Designing an antibody against a Rhodococcus opacus serine protease

How can an antibody grip a surface that often has little side chain to offer? This site, on a serine protease from Rhodococcus opacus, combined strands rich in glycine and alanine with loops carrying tryptophan, proline and several charges. A binder had to cover nonpolar surface while accommodating the polar backbone beside it.

The target sequence, possibly a single domain, was: MGLAVPINSTTRQIIAALVSAGRVRRAWLGIAGMQVPLPPKLQGRIGSKTGLQVAGVSPGSPAAEAGLRRGDIMVELDGKPIVTTTAVQRLMVEDAIDRQIEITVWRNGALVDVFARPRELAA

The starting antibody Fv was: VH: EVQLVQSGAEVKKPGASVKVSCKASGYTFTDYQMHWVRQAPGQGLEWIGGIIPRNGNTIYRRKFQGRVTMTADTSTSTVYMELSSLRSEDTAVYYCARLNYGIFDYWGQGTLVTVSS VL: DVQVTQSPSSLSASVGDRVTITCRSSQSLLLFFGYQALSWYLHKPGKAPQLLIYEASKRASGVPDRFSGSGSGTDFTLTISSLQPEDFATYYCMQTFDYPITFGQGTKVEIK

In silico complex, binder last:
Amino acid sequence: MGLAVPINSTTRQIIAALVSAGRVRRAWLGIAGMQVPLPPKLQGRIGSKTGLQVAGVSPGSPAAEAGLRRGDIMVELDGKPIVTTTAVQRLMVEDAIDRQIEITVWRNGALVDVFARPRELAA
Amino acid sequence: EVQLVQSGAEVKKPGASVKVSCKASGYTFTDYQMHWVRQAPGQGLEWIGGIIPRNGNTIYRRKFQGRVTMTADTSTSTVYMELSSLRSEDTAVYYCARLNYGIFDYWGQGTLVTVSS
Amino acid sequence: DVQVTQSPSSLSASVGDRVTITCRSSQSLLLFFGYQALSWYLHKPGKAPQLLIYEASKRASGVPDRFSGSGSGTDFTLTISSLQPEDFATYYCMQTFDYPITFGQGTKVEIK
């Protein structure tokens, strides 16, 4: 039986340190996000209660070129539901580098698909 | 070696337009955005806008919207910035700069534009 | 718009001094994967600006070790550990968290 370790700030700091040490290649999309509740009517369609609201889109980033905007609520990335910041970070590794990925956002009362090609973030 | 070479100094009267060029070499021109930054005498650096050379898409700082036009010629690897309806406060050194991963890693030598009556 | 404010606006220092310049953002500049969307530039009259520090703390190629950057979120610092004659210049922080791109007002480092 293995030990269960709860996710906390210390665990996230260890993950960030592994990324900083170059142990995991980073696929840079160039966004910041925060977890937000989804409108009730959308929750049933998406299968989750939350999405990730885009808080910033770095100029010249893959996200900016794909047409992501501050205020968009990400609900799906590469066919997978996005409910937390950790979910985005888990998907943005070596497999996503230089590959076109589909991102679904809630924007102005509608679901919108954009297509981004993340770049490797240099160590 | 990456180089950004800008056109020479310009003297203009109020109400005129100026078009500054920036010729890029040493890298794949269509892989990076080109942006423009200016510095008026006694002032700090001010971002004007940028262009994606591959498709010509632009973004301008709001205060320049309607007075600035940026274009790219991929056959000559050259970006142009045209600023119209010039005022004395547009007197500045204008720099082109290549945007890479959210930073300006290479800059042109600057072009002094002087607007005087 | 994201604003960045530098302190001090100017300072006088002697060769060999340790110099510290701060940059404060109106909001966090942290993007995913720990990417701090803040960079530092050196600017001398008659020359193009020069990149010194990117991602808050990473030294650009060819930049001497006496330059270091630190900070995260909203508070950032550029440090020159031992000021050299060629370091008298104006220094700018720049944020690329979101459009529009904005610079700090600049910090002029003058010889005492």

All complexes here were modeled, and all outcomes were predicted from those models rather than measured. Numbering runs sequentially along each chain.

At the start, light-chain L31, F32 and F33 lay against the target's strand around I31 and its helix around Q89. Light-chain residues 96 to 99 followed target A55 to G60, while heavy-chain Y101 met target W28. Each trial modified the current lead, initially this design.

1. Light-chain F32->D ranked far lower than the current lead. The phenylalanine had nestled among target I31, A32, G33, L52, T85, V88 and Q89, and with aspartate the antibody could not be placed reliably. Trading a ring for a charge in this largely nonpolar patch probably carried a cost that nothing here offset.

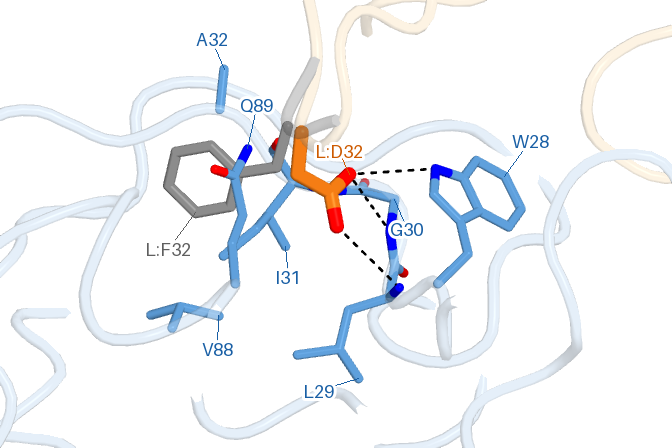
Light-chain F32->D near target I31, A32, V88 and Q89, with the old side chain gray, the new one orange and target residues blue. These views use one predicted model apiece and draw its polar contacts as dashes; the discussion ignores those that don't recur across predictions.

2. Heavy-chain Q33->E + light-chain F32->D + light-chain F33->Y scored about level with the current lead, which was retained. This time the aspartate hydrogen-bonded to target W28 and the backbone of target L29, G30 and I31. The tyrosine bonded to target M92's backbone, while heavy-chain position 33 lost its bond to target E65. New polar contacts may have compensated for lost packing, though neither companion replacement could be singled out.

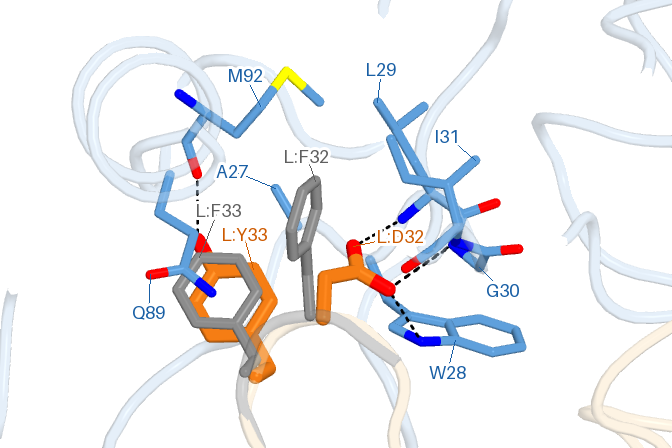
Light-chain F32->D + F33->Y with target A27 to I31, Q89 and M92.

3. Light-chain L31->W was strongly disfavored by the calculation. Leucine had fitted against target G30, I31 and A32, whereas tryptophan yielded no dependable complex. The double ring was probably too bulky so close to the strand.

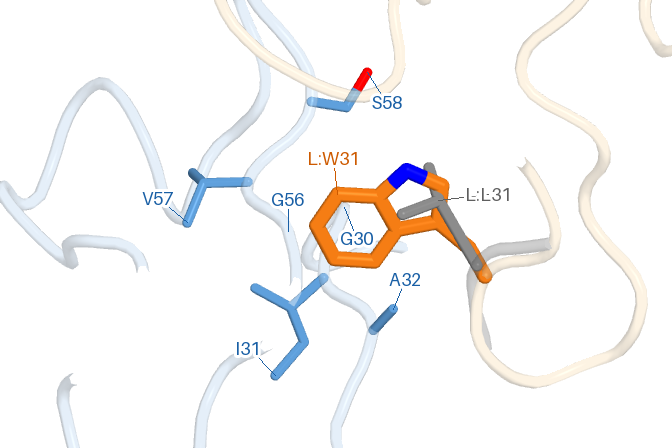
Light-chain L31->W, overlaid on the earlier pose, with target G30 to A32 and G56 to S58.

4. Heavy-chain Q33->N ranked higher and became the current lead. The side chain kept its amide but shortened by one methylene. Both versions hydrogen-bonded to target E65, so that contact did not explain the gain.

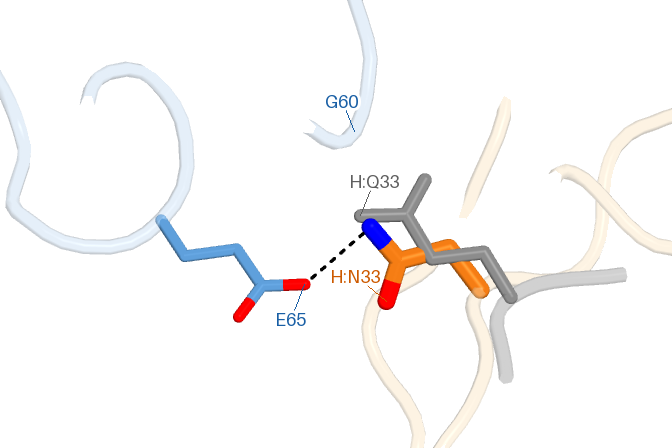
Heavy-chain Q33->N beside target G60 and E65.

5. Heavy-chain N100->Y + light-chain F32->D + light-chain Y99->W scored far below the current lead. The asparagine had bonded to target R119, the phenylalanine had covered the patch around target I31, and the original tyrosine had bonded to target G60's backbone. The new binding geometry was uncertain, and no single replacement could be blamed.

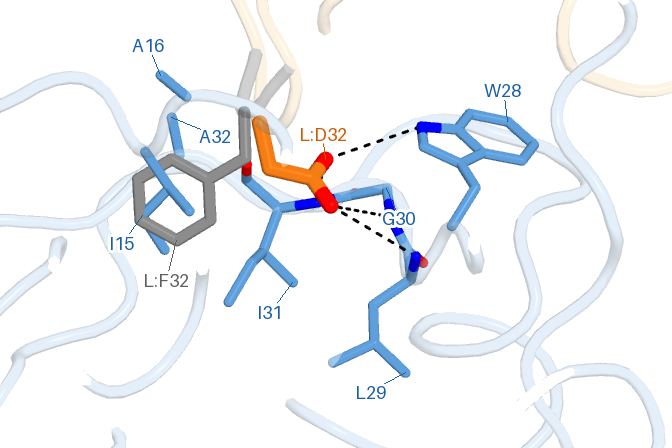
Light-chain F32->D with target W28 to A32.

6. Light-chain Y35->L + T96->V + F97->N was expected to hurt greatly. The original residues had rested, respectively, on target L121, on target P59, and across target A32, A55 and G56. No trustworthy arrangement emerged afterward, perhaps because removing both rings took away too much nonpolar surface.

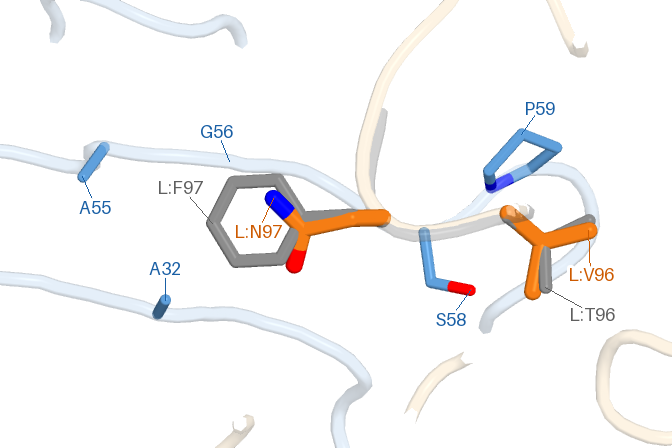
Light-chain T96->V + F97->N, overlaid on the earlier pose, with target A32, A55, G56, S58 and P59.

7. With heavy-chain I52->K + light-chain L31->T + light-chain F32->M, the design ranked far lower. The isoleucine had touched target E65, where lysine might in principle form a salt bridge, but the model was too uncertain to show one. Altering both light-chain residues over target I31 and A32 may have spoiled their fit.

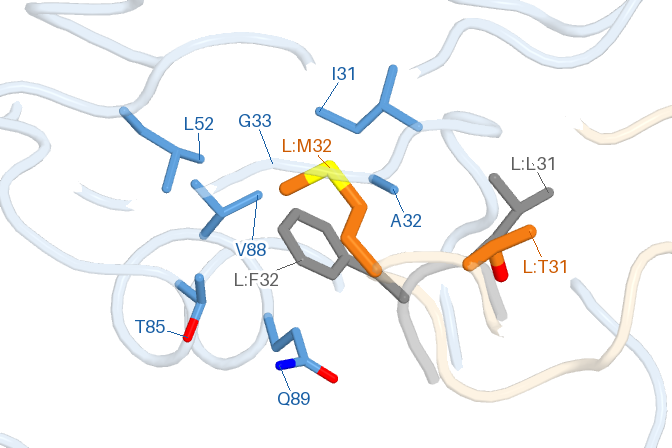
Light-chain L31->T + F32->M, overlaid on the earlier pose, with target I31, A32, L52 and V88.

8. Light-chain Y99->W scored below the current lead. Tryptophan still lay against target P59, but the tyrosine's hydrogen bond to target G60's backbone disappeared, as did the bond from heavy-chain N33 to target E65. Added packing elsewhere, on target G60 and W28, apparently did not make up the difference.

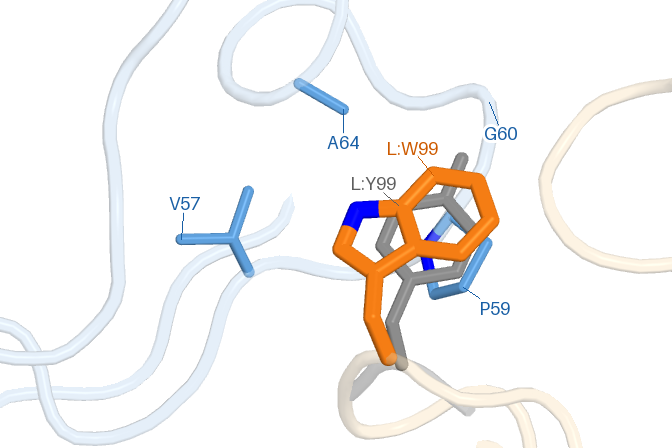
Light-chain Y99->W among target V57, P59, G60 and A64.

9. The calculation disfavored heavy-chain N33->E + heavy-chain Y101->R + light-chain Q36->H. Glutamate put a negative charge near target E65 where there had been a hydrogen bond. Arginine kept contact with target W28 and the backbone of target E120, but lost the tyrosine's packing along target R119 to L121. Either could have contributed, while light-chain position 36 made no lasting target contact in either form.

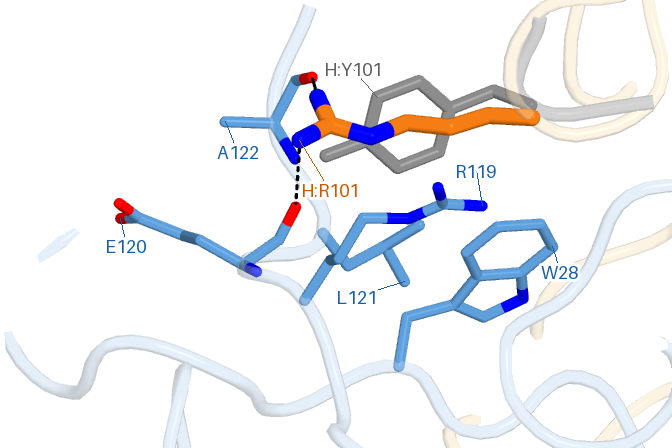
Heavy-chain Y101->R with target W28 and R119 to A122.

10. Heavy-chain Y101->R + light-chain F32->D + light-chain F33->L ranked lower. Aspartate found the same hydrogen bonds as in trial 2, but arginine retained only its contact with target W28. Leucine shifted toward target W28 and L121, giving up target Q89 and M92 and a backbone bond to target R26. Together, the losses seemed to outweigh the new bonds.

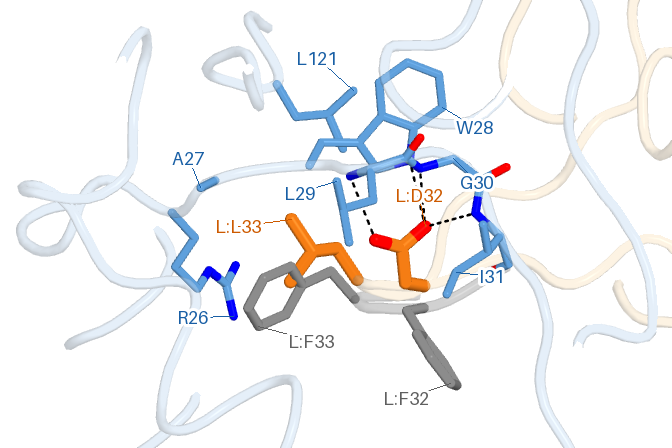
Light-chain F32->D + F33->L with target R26 to I31 and L121.

11. Light-chain F32->D + Y99->W scored far below the current lead. The pair removed the ring near target I31 and the tyrosine bonded to target G60, leaving no well-defined complex. Each replacement had been disfavored alone, and neither rescued the other.

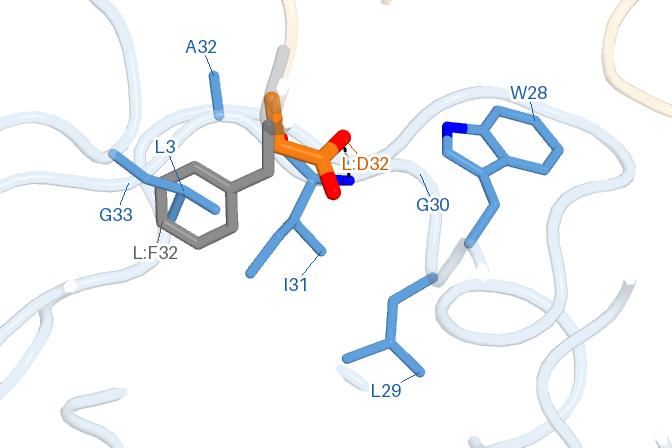
Light-chain F32->D with target L3 and W28 to G33.

12. Heavy-chain G102->S + light-chain Y99->W was favored by the calculation, and both replacements entered the current lead. Glycine had only grazed the target, whereas serine hydrogen-bonded to target S58 and the backbone of target P59. Tryptophan again leaned on that proline. Since tryptophan alone had ranked lower in trial 8, the gain pointed to serine, probably through a small hydroxyl reaching nearby polar partners.

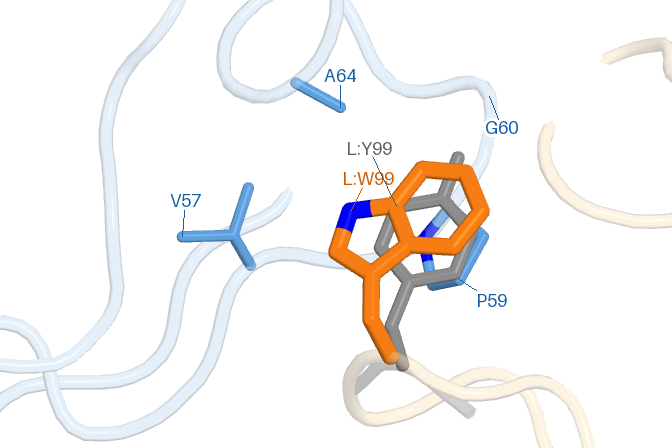
Light-chain Y99->W beside target V57, P59, G60 and A64.

13. Light-chain Y35->V was expected to hurt. Tyrosine had spanned target W28 and L121, but valine merely brushed the latter. The short, branched side chain presumably lacked the ring's reach.

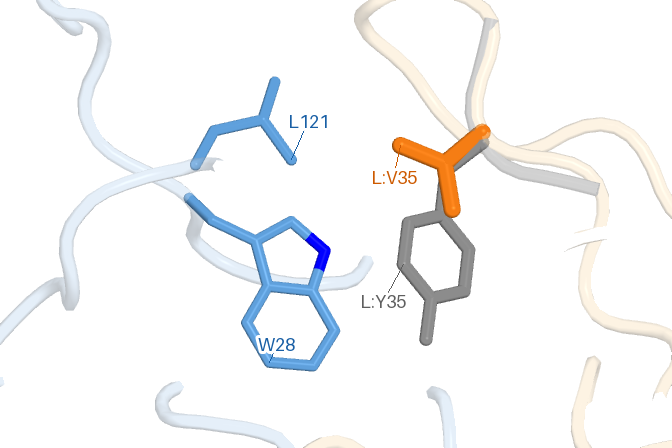
Light-chain Y35->V with target W28 and L121.

14. Light-chain F97->L ranked far lower. Phenylalanine had covered target A32, A55 and G56, and with leucine the antibody found no convincing placement. These small residues likely formed a shallow surface that suited a flat ring better than a branched hydrocarbon.

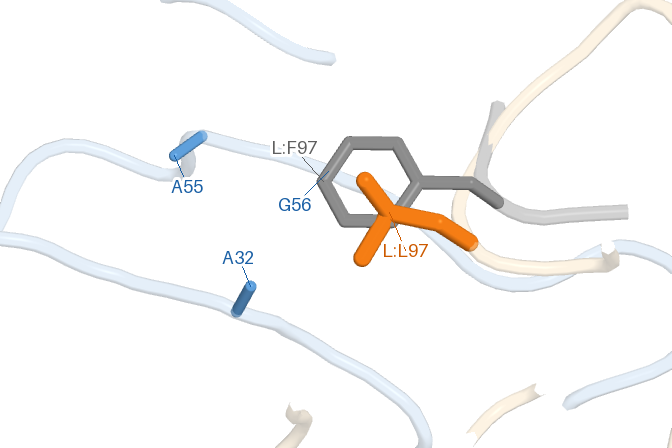
Light-chain F97->L over target A32, A55 and G56.

15. The calculation strongly disfavored light-chain F97->R. Arginine only skimmed target A32 and A55 to P59, and light-chain F32 also lost its packing against target A32. A flexible, charged side chain seemed a poor substitute for the aromatic face.

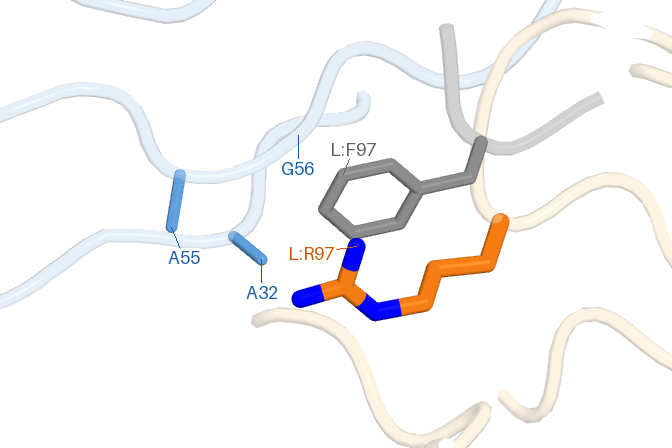
Light-chain F97->R over target A32, A55 and G56.

16. Heavy-chain N100->Y + light-chain F33->M + light-chain Y35->F scored above the current lead and replaced it. Methionine preserved the packing against target R26, Q89 and M92, and its backbone bonded to target R26 and Q89, which the preceding lead's phenylalanine had not. Light-chain F35 still covered target W28 and L121 without a hydroxyl. Heavy-chain Y100 gave up a bond to target R119 and made only glancing contact. The gain belonged to the combination, since no replacement was isolated.

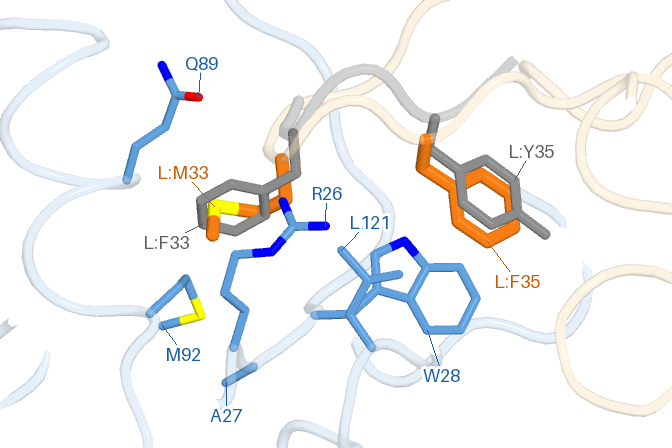
Light-chain F33->M + Y35->F with target R26, W28, Q89, M92 and L121.

The best design came from trial 16 and ranked far higher than the start, with a confidently modeled interface. It carried heavy-chain Q33->N + N100->Y + G102->S and light-chain F33->M + Y35->F + Y99->W.

Its sequence was: VH: EVQLVQSGAEVKKPGASVKVSCKASGYTFTDYNMHWVRQAPGQGLEWIGGIIPRNGNTIYRRKFQGRVTMTADTSTSTVYMELSSLRSEDTAVYYCARLYYSIFDYWGQGTLVTVSS VL: DVQVTQSPSSLSASVGDRVTITCRSSQSLLLFMGFQALSWYLHKPGKAPQLLIYEASKRASGVPDRFSGSGSGTDFTLTISSLQPEDFATYYCMQTFDWPITFGQGTKVEIK

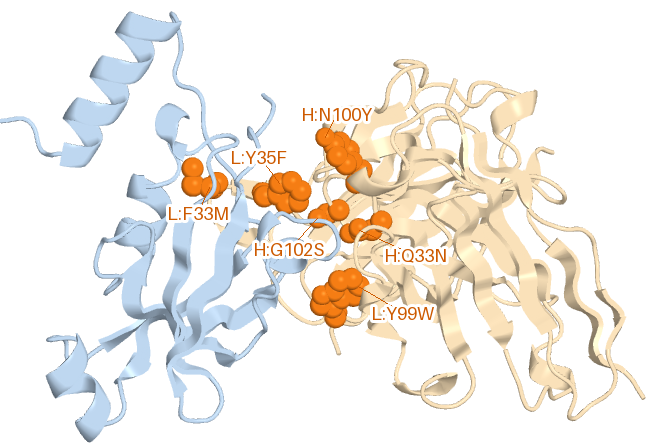
The whole final complex, with the target pale blue, the binder pale orange and side chains that differ from the start as orange spheres.

So what did this target want? The predictions favored a well-fitted nonpolar surface on the light chain: leucine at 31 against the target strand, phenylalanine at 32 between strand and helix, an aromatic ring at 35 over target W28 and L121, and phenylalanine at 97 across target A32, A55 and G56. Methionine suited light-chain 33 in the combination tested. Backbone hydrogen bonds accompanied this packing, along with a salt bridge from light-chain D98, never varied, to target R70.

On the heavy chain, the favored designs had tyrosine at 101 against target W28, serine at 102 bonding to target S58 and P59, and asparagine at 33, although its bond to target E65 was not among the final contacts.

The predictions argued against tryptophan at light-chain 31, valine at light-chain 35, losing the ring at light-chain 97 and, more tentatively, a negative charge near target E65. Two light-chain replacements depended on their company: aspartate at 32 at best broke even, and tryptophan at 99 was favored only alongside heavy-chain S102.